Biochemist: How does an antibody grip a small, mostly nonpolar turn flanked by basic side chains? That is the problem posed by this site on bacterial primosomal replication protein N.

The target is: MNRLQLTASVVERAAVRYTPAGVPIASATLQHRTEVVEAGIPRQVEMTIEAVAAGDASGRLEQCELGVETLFTGFLAKKSRNARTLVFHITALQDIGKD

The starting Fv is: VH: QVQLVQSGAEVKKPGASVKVSCKASGYTITDYITSWVRQAPGQGLEWMGVIFVGGATRYAQKLQGRVTMTTDTSTSTAYMELRSLRSDDTAVYYCARIEGDGYSVWGQGTTVTVSS VL: DIQMTQSPSSLSASVGDRVTITCRASEDVRDFLSWYQQKPGKAPKLLIYAADKLHTGVPSRFSGSGSGTDFTLTISSLQPEDFATYYCQQLYDESTFGQGTKLEIK

The predicted pose of the binder on its target:
Amino acid sequence: MNRLQLTASVVERAAVRYTPAGVPIASATLQHRTEVVEAGIPRQVEMTIEAVAAGDASGRLEQCELGVETLFTGFLAKKSRNARTLVFHITALQDIGKD
Amino acid sequence: QVQLVQSGAEVKKPGASVKVSCKASGYTITDYITSWVRQAPGQGLEWMGVIFVGGATRYAQKLQGRVTMTTDTSTSTAYMELRSLRSDDTAVYYCARIEGDGYSVWGQGTTVTVSS
Amino acid sequence: DIQMTQSPSSLSASVGDRVTITCRASEDVRDFLSWYQQKPGKAPKLLIYAADKLHTGVPSRFSGSGSGTDFTLTISSLQPEDFATYYCQQLYDESTFGQGTKLEIK
């Protein structure tokens, strides 16, 4: 299983591009900031991660207001075969505070 | 019967332009995405670009500035024009209809020869 | 530009053999990958789309697998009419074809 849920905000995004078949692809930089407990010790976590969405999820990512916390669901994969960089592939998102 | 029929072979000199036609029968050209692909003698397939439903285009970066793809709804025909021809533009030029994530219908090909 | 590298460049096989052709993308293309068969003097013919989906009318001896960067086309029992050149194509960012794999029948 490879499934990530992450509360984050969009801090920048590129213009949507389209595959040759007309599938929209949206790319964004997500900022995540939270406090977690690790081995009984509170710690701050702050990071950015590159994200991509395709198809229906692309439209939803395009509609995110910059800086607004959102719950993103998806999976992680390498950017390329030899890259160390991971990309978060968004498959769903929902507003914070919704069931 | 869905079919793409292309215009006939062309011989051109370097610096000229060529415009290849691709007539759709059995469907309306502007209801589908059309792509152009070429193949130099003895070589593999090379993607040239697409024209989307609605007329927006995307071209291979190497051809940007030299290629124009259009459609004419009244004749159900797609066109590809390649300008400033060079000898390495000698190839068979194909049009194809995109369906889902695959090129499902292809024209028969148009040979373009560029020589002095 | 996403590069597609096919392996092998050519192979020779007998009727009834299982044949495997691989395609590697320089970047993650998800499942936006198709496979084509081309015979001399003819336009390419779609075999597989979306990495593993068989196009209508294509014999079931053809199958595709893979996702991301590594893809495989398999012919489970080679037939005489399968002599051709095979191409993969990524359709994720612009598009590029692999260089082709020529399959010759012994």
């Amino acid at each position: 299983m490879n499934r990530l849920q992450l509360t984050a905000s969009v801090v920048e995004r590129a213009a949507v591009r389209y595959t040759p078949a007309g599938v929209p692809i949206a790319s964004a930089t997500l900022q995540h900031r939270t406090e977690v407990v690790e081995a009984g010790i509170p710690r701050q976590v702050e990071m950015t991660i590159e994200a991509v969405a395709a198809g229906d999820a692309s439209g939803r990512l395009e509609q995110c207001e910059l800086g607004v916390e959102t719950l993103f669901t998806g999976f992680l994969a390498k950017k390329s075969r030899n890259a160390r960089t991971l990309v978060f592939h968004i498959t769903a998102l929902q507003d914070i505070g919704k069931d | 019967q869905v079919q793409l029929v292309q215009s006939g072979a062309e011989v051109k000199k370097p610096g000229a332009s060529v415009k290849v036609s691709c007539k759709a029968s059995g469907y309306t050209i502007t209801d589908y995405i059309t792509s152009w692909v070429r193949q130099a003698p003895g070589q593999g397939l090379e993607w040239m670009g697409v024209i989307f439903v609605g007329g927006a285009t995307r071209y291979a970066q190497k051809l940007q500035g030299r290629v124009t793809m259009t459609t004419d709804t009244s004749t159900s025909t797609a066109y590809m024009e390649l300008r400033s021809l060079r000898s390495d533009d000698t190839a068979v030029y194909y049009c194809a209809r995109i369906e889902g994530d695959g090129y499902s219908v292809w024209g028969q090909g148009t040979t373009v020869t560029v020589s002095s | 530009d996403i590069q597609m590298t096919q392996s092998p460049s050519s192979l020779s096989a007998s009727v009834g053999d299982r044949v495997t052709i691989t395609c590697r993308a320089s970047e993650d293309v998800r499942d936006f990958l198709s496979w084509y068969q081309q015979k001399p003097g003819k336009a390419p013919k779609l075999l597989i789309y979306a990495a593993d989906k068989l196009h209508t009318g294509v014999p079931s001896r053809f199958s595709g697998s893979g996702s991301g960067t590594d893809f495989t086309l398999t012919i489970s029992s080679l037939q005489p009419e399968d002599f051709a050149t095979y191409y993969c194509q990524q359709l994720y960012d612009e598009s590029t074809f692999g260089q082709g794999t020529k399959l010759e029948i012994k």

Structural biologist: Numbering each chain sequentially, heavy Trp47, Val50, Phe52 and Ile98 and light Leu91 surround target Pro20 in that turn. Light Phe32 and Tyr92 cover target Val23 and Ile25, while light Asp93 and Asp70 form salt bridges with target Arg17 and Arg81. Every structure and outcome here is a computed prediction, not a laboratory measurement.

Biochemist: If light p.Phe32Leu/p.Tyr92Trp were built, would it beat the starting design?

Structural biologist: Probably not; it is predicted to fall far short. One ring is removed from target Val23, and the other is enlarged beside Ile25 and Arg17. No reliable binding arrangement emerges, so I cannot describe the new contacts.

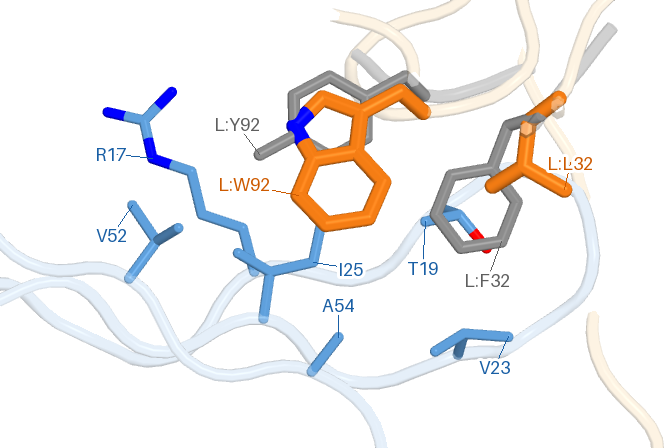
Light p.Phe32Leu/p.Tyr92Trp, with old side chains gray, new ones orange, and target residues including Arg17, Val23 and Ile25 blue. Each close-up shows one of several predicted models, with close polar atoms joined by dashes; the discussion ignores those that don't recur across predictions.

Biochemist: Is heavy p.Val50Phe/light p.Glu27Tyr likely to gain or lose affinity?

Structural biologist: Likely to lose a great deal. Heavy Val50 originally rests against target Pro20, and light Glu27 against target Ser80. Phenylalanine may crowd the proline, but the mutant's placement is too uncertain to tell.

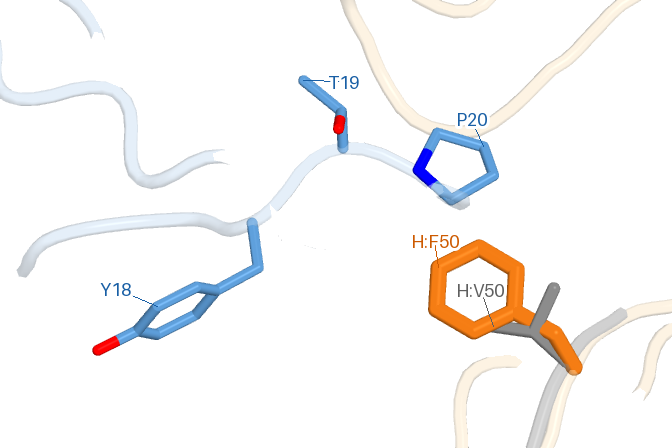
Heavy p.Val50Phe, overlaid on the earlier pose, with target Tyr18, Thr19 and Pro20.

Biochemist: Does light p.Glu27Tyr/p.Leu91Pro favour or disfavour binding?

Structural biologist: It strongly disfavours predicted binding, leaving no dependable pose. Proline could remove light Leu91's packing against target Pro20 and distort its own loop, although the tyrosine may also contribute.

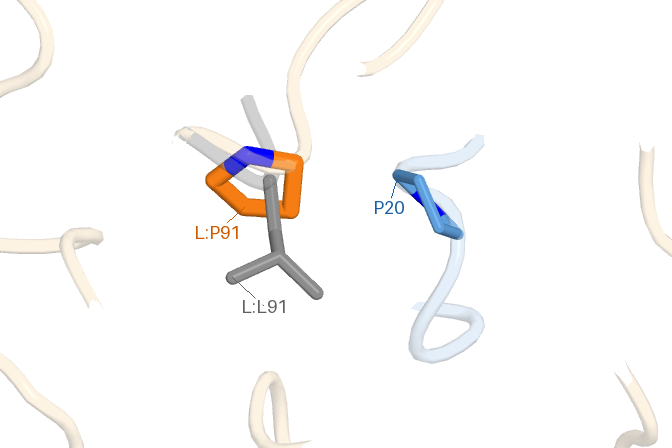
Light p.Leu91Pro, overlaid on the earlier pose, with target Pro20.

Biochemist: True or false: heavy p.Phe52Tyr/light p.Asp28Leu binds less tightly than the starting design.

Structural biologist: True, as modelled. Heavy Tyr52 trades packing on target Pro20 for a hydrogen bond to the Thr19 backbone. Light Leu28 meets target His89 but lacks Asp28's backbone bond to target Lys79, and light Arg30 loses its bond to that histidine. A new backbone bond between light Ser26 and target Arg81 apparently does not compensate.

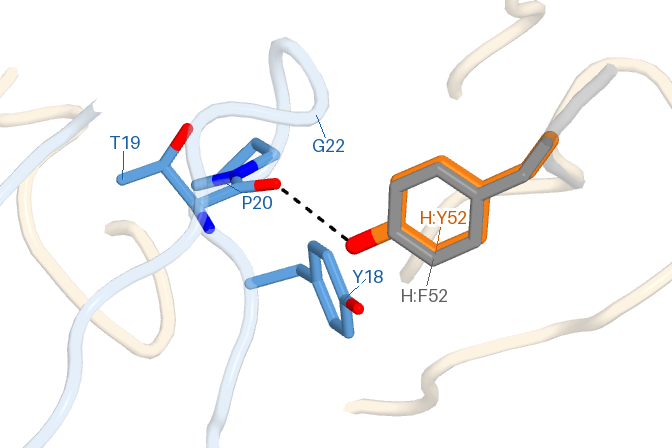
Heavy p.Phe52Tyr with target Tyr18, Thr19, Pro20 and Gly22.

Biochemist: How does light p.Asp28Glu/p.Arg30Gly affect recognition?

Structural biologist: Predicted recognition suffers. Light Glu28 lies against target His89, but the hydrogen bonds to target Lys79 and His89 disappear, and glycine offers no lasting contact. Although light Tyr92 gains a bond to target Arg17, heavy Ile98 and light Leu91 lose their packing on target Pro20, suggesting that the disturbance spreads.

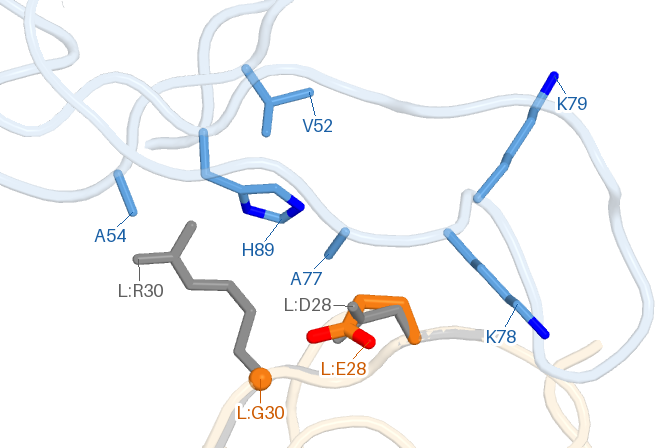
Light p.Asp28Glu/p.Arg30Gly with target Ala54, Lys79 and His89.

Biochemist: Is light p.Arg30Tyr/p.Phe32Ile enhancing, neutral or detrimental for affinity?

Structural biologist: Severely detrimental, by prediction. It replaces the side chains that bond to target His89 and cover Val23, and no convincing complex forms. Isoleucine may lack the ring's reach, but the mutations cannot be separated.

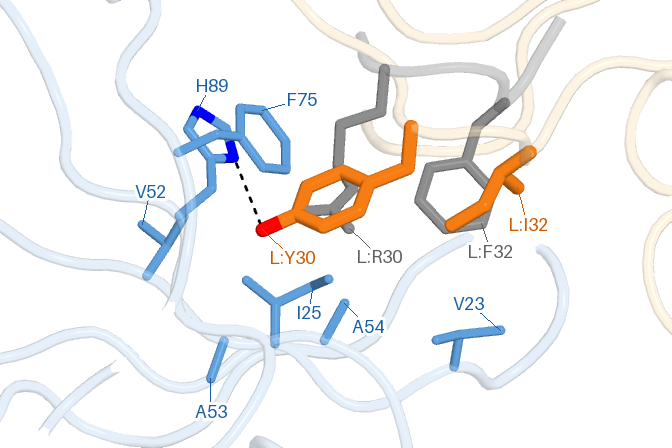
Light p.Arg30Tyr/p.Phe32Ile with target Val23, Ile25 and His89.

Biochemist: Would heavy p.Ile33Asn/p.Tyr103Leu beat the starting design?

Structural biologist: Most likely, yes. Heavy Ile33 leans on target Ala21, whereas Asn33 hydrogen-bonds to the target Pro20 backbone. Even a nonpolar turn has backbone carbonyls, which may explain why an amide suits it. Heavy position 103 gives up only a glancing contact, though it could still matter. Heavy Phe52 shifts from target Gly22 to Thr19, heavy Trp47 loses its packing on the proline, and light Arg30 reaches target Ala54. Both mutations carry forward.

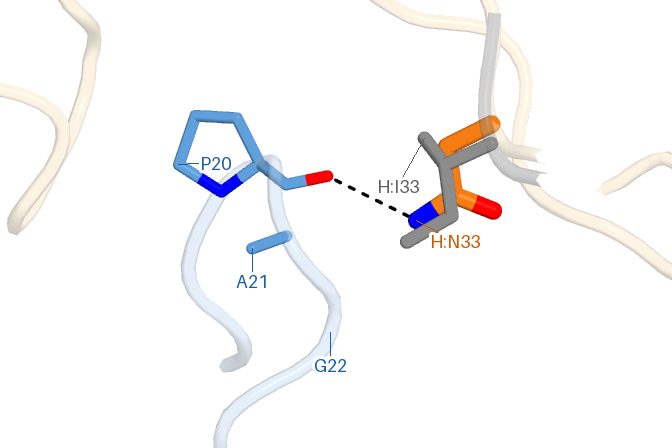
Heavy p.Ile33Asn with target Pro20, Ala21 and Gly22.

Biochemist: Should heavy p.Ile98Ser/light p.Asp93Asn gain or lose affinity against the best design so far?

Structural biologist: It is expected to lose heavily. Heavy Ile98 covers target Pro20 and Ala21, and light Asp93 pairs with target Arg17. The mutant cannot be placed reliably, plausibly because it sacrifices both nonpolar surface and a complementary charge.

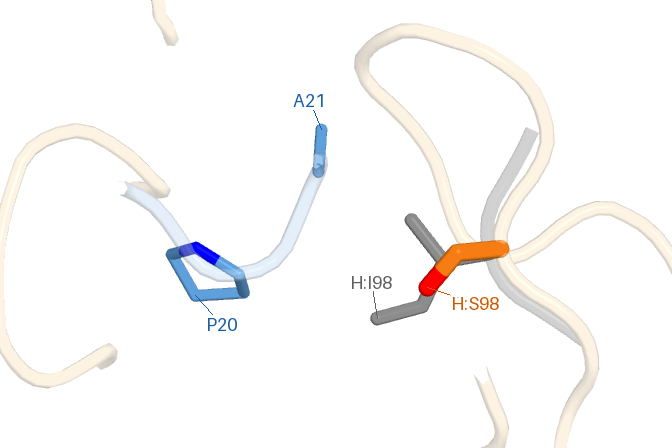
Heavy p.Ile98Ser, overlaid on the earlier pose, with target Pro20 and Ala21.

Biochemist: Does heavy p.Arg58Leu/light p.Glu94Arg favour or disfavour binding?

Structural biologist: It favours predicted binding. Heavy Arg58 bonds to the target Tyr18 backbone but sits near positively charged target Arg17. Leucine only grazes that tyrosine, so relief of repulsion may outweigh the lost bond. Light Arg94 brushes target Pro20, where glutamate has no stable contact, and light Arg30 leaves target Ala54. Neither mutation can take sole credit; both are kept.

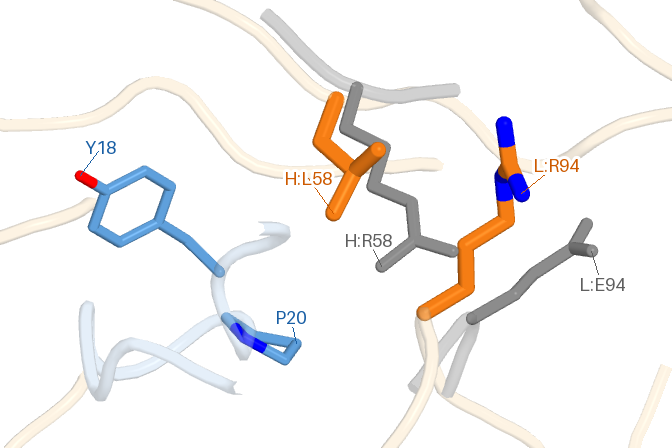
Heavy p.Arg58Leu/light p.Glu94Arg with target Tyr18 and Pro20.

Biochemist: True or false: light p.Arg30Leu/p.Asp31Ile binds less tightly than the best design so far.

Structural biologist: False; it is predicted to bind more tightly. Light Leu30 packs against target His89 in place of arginine's hydrogen bond, and light Asp28 now bonds to that histidine. Giving the ring both a nonpolar neighbour and a polar partner may help. Light position 31 has no persistent contact before or after, so its share is unclear. Both mutations stay.

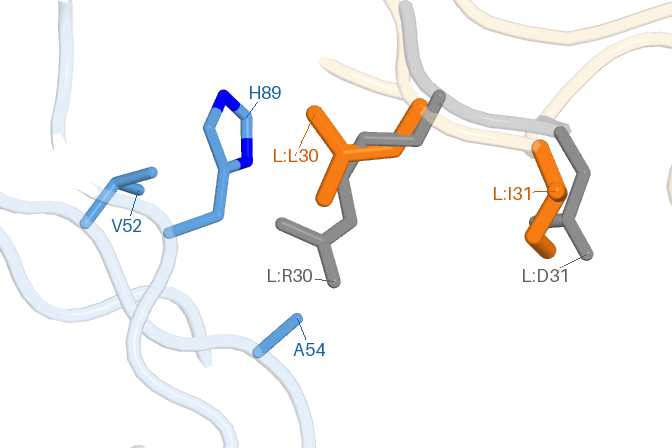
Light p.Arg30Leu/p.Asp31Ile with target Val52, Ala54 and His89.

Biochemist: What does heavy p.Ile98Ser/light p.Leu30Ile do to recognition?

Structural biologist: Modelled recognition suffers badly. Light Ile30 still sits against target His89, but heavy Ser98 scarcely reaches target Pro20 and leaves Ala21. Lost nonpolar coverage of the turn seems the likelier cause.

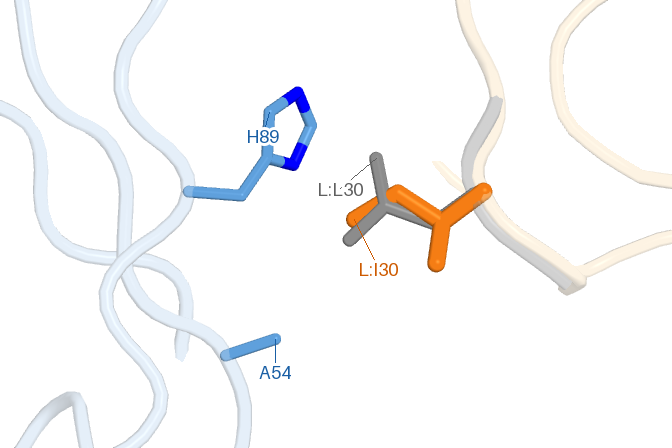
Light p.Leu30Ile with target Ala54 and His89.

Biochemist: How would you classify light p.Leu91Tyr/p.Ser95Tyr: enhancing, neutral or detrimental?

Structural biologist: Strongly detrimental to predicted affinity. Both tyrosines press on target Pro20, which leucine already contacts and serine only skims. Light Phe32 gains target Ile25 and Ala54, but heavy Trp47 loses the proline and heavy Phe52 loses target Tyr18. The added bulk may displace the heavy chain.

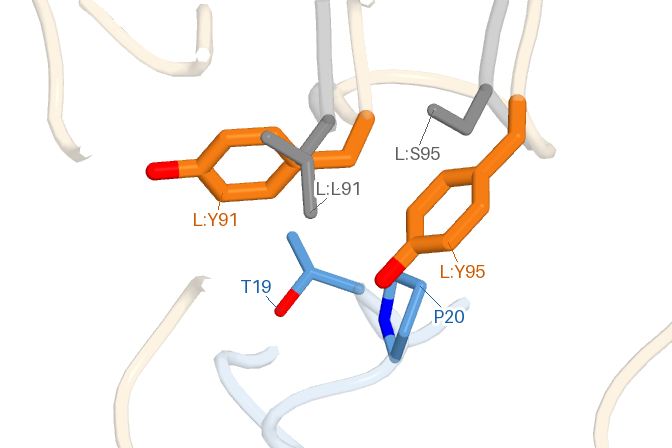
Light p.Leu91Tyr/p.Ser95Tyr with target Thr19 and Pro20.

Biochemist: If built, would heavy p.Ile98Leu/light p.Leu30Arg beat the best design so far?

Structural biologist: Probably not; it is expected to fall short. Heavy Leu98 still covers target Pro20 and Ala21, while light Arg30 returns from packing to hydrogen bonding at target His89. Heavy Phe52 loses target Tyr18. Either the altered branching or the restored arginine could be responsible.

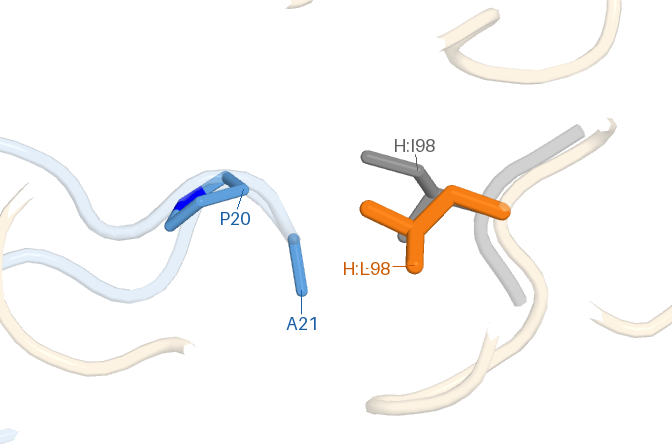
Heavy p.Ile98Leu with target Pro20 and Ala21.

Biochemist: Is affinity likely to rise or fall with light p.Phe32Leu/p.Tyr92Val?

Structural biologist: Likely to fall sharply. Light Leu32 leaves target Val23 and merely brushes Thr19. Light Val92 keeps the backbone bond to target Arg17 but loses tyrosine's other hydrogen bond and its packing on target Arg17 and Ile25. Packing contacts with target Tyr18, Pro20 and His89 also go, so these rings may seat the wider interface.

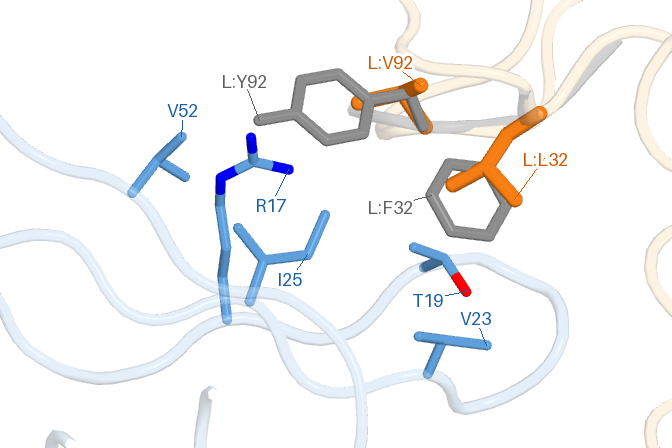
Light p.Phe32Leu/p.Tyr92Val with target Arg17, Thr19, Val23 and Ile25.

Biochemist: Is binding favoured or disfavoured by light p.Asp28Asn/p.Phe32Leu?

Structural biologist: Disfavoured, in the prediction. Light Asn28 keeps the backbone bond to target Lys79 but not the bond to target His89, which also loses light Leu30's packing. The histidine may prefer a carboxylate, although light Leu32 again gives up target Val23.

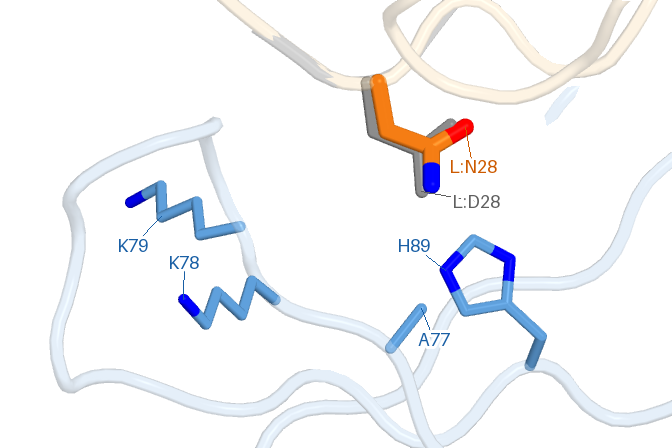
Light p.Asp28Asn with target Lys78, Lys79 and His89.

Biochemist: True or false: heavy p.Asp101Phe/light p.Ser95Arg binds less tightly than the best design so far.

Structural biologist: True; computed binding is far weaker. Heavy Asp101 just grazes target Ala21 and Val23, as light Ser95 does target Pro20. Larger side chains may not fit there, but there is no trustworthy pose to show it.

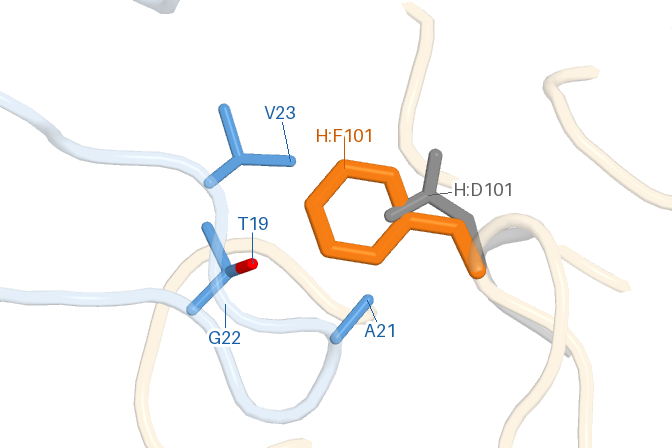
Heavy p.Asp101Phe, overlaid on the earlier pose, with target Ala21, Gly22 and Val23.

Biochemist: Can you explain the effect of heavy p.Val50Phe/p.Asp101Phe on recognition?

Structural biologist: Recognition is predicted to suffer greatly. Heavy Phe50 retains contact with target Pro20, and heavy Phe101 settles against target Ala21 and Val23. However, heavy Trp47 loses the proline and heavy Phe52 loses target Tyr18, suggesting that the new rings disrupt the existing fit.

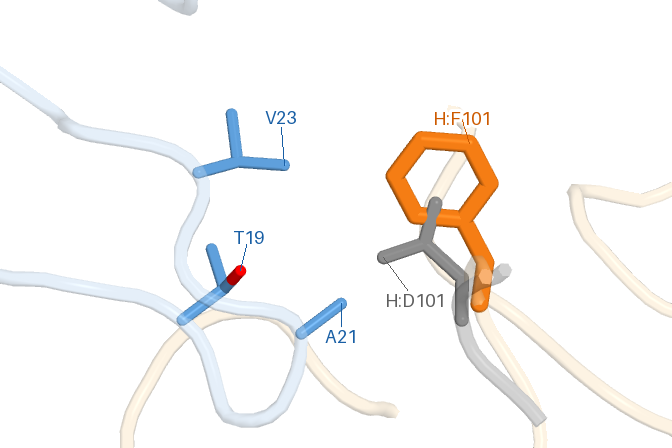
Heavy p.Asp101Phe with target Thr19, Ala21 and Val23.

Biochemist: Which design is best overall?

Structural biologist: The one combining heavy p.Ile33Asn/p.Arg58Leu/p.Tyr103Leu with light p.Arg30Leu/p.Asp31Ile/p.Glu94Arg. Its predicted binding is far better than the starting design's, and its interface is modelled with confidence.

Its sequence is: VH: QVQLVQSGAEVKKPGASVKVSCKASGYTITDYNTSWVRQAPGQGLEWMGVIFVGGATLYAQKLQGRVTMTTDTSTSTAYMELRSLRSDDTAVYYCARIEGDGLSVWGQGTTVTVSS VL: DIQMTQSPSSLSASVGDRVTITCRASEDVLIFLSWYQQKPGKAPKLLIYAADKLHTGVPSRFSGSGSGTDFTLTISSLQPEDFATYYCQQLYDRSTFGQGTKLEIK

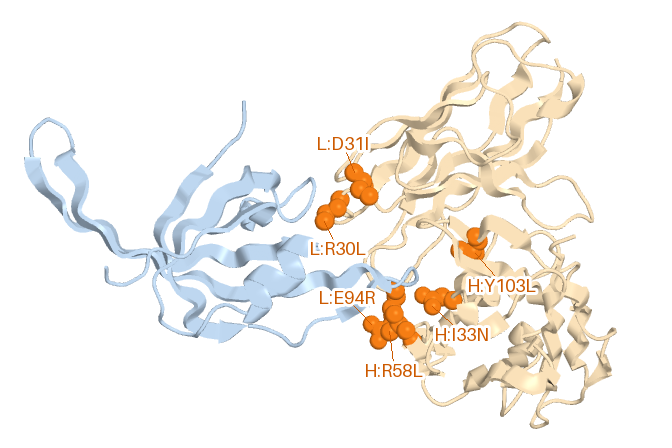
The whole final complex, with the target pale blue, the binder pale orange and side chains that differ from the start as orange spheres.

Biochemist: So what does this target want from a binder?

Structural biologist: The predictions favour a snug nonpolar pocket for target Pro20, built from heavy Trp47, Val50, Phe52 and Ile98 and light Leu91, with an amide at heavy 33 to meet the proline's backbone. They favour aromatic light Phe32 and Tyr92 over target Val23 and Ile25, and an acid at light 28 with leucine at light 30 beside target His89. The preferred design also keeps the backbone bond to target Lys79, retains acidic light Asp93 and Asp70 opposite target Arg17 and Arg81, and has no charge at heavy 58.

They argue against shrinking heavy Ile98, replacing those light-chain rings, or adding bulk around the turn at heavy 50 and 101 or light 91 and 95. Because the mutations come in pairs, each preference at a single position remains an inference.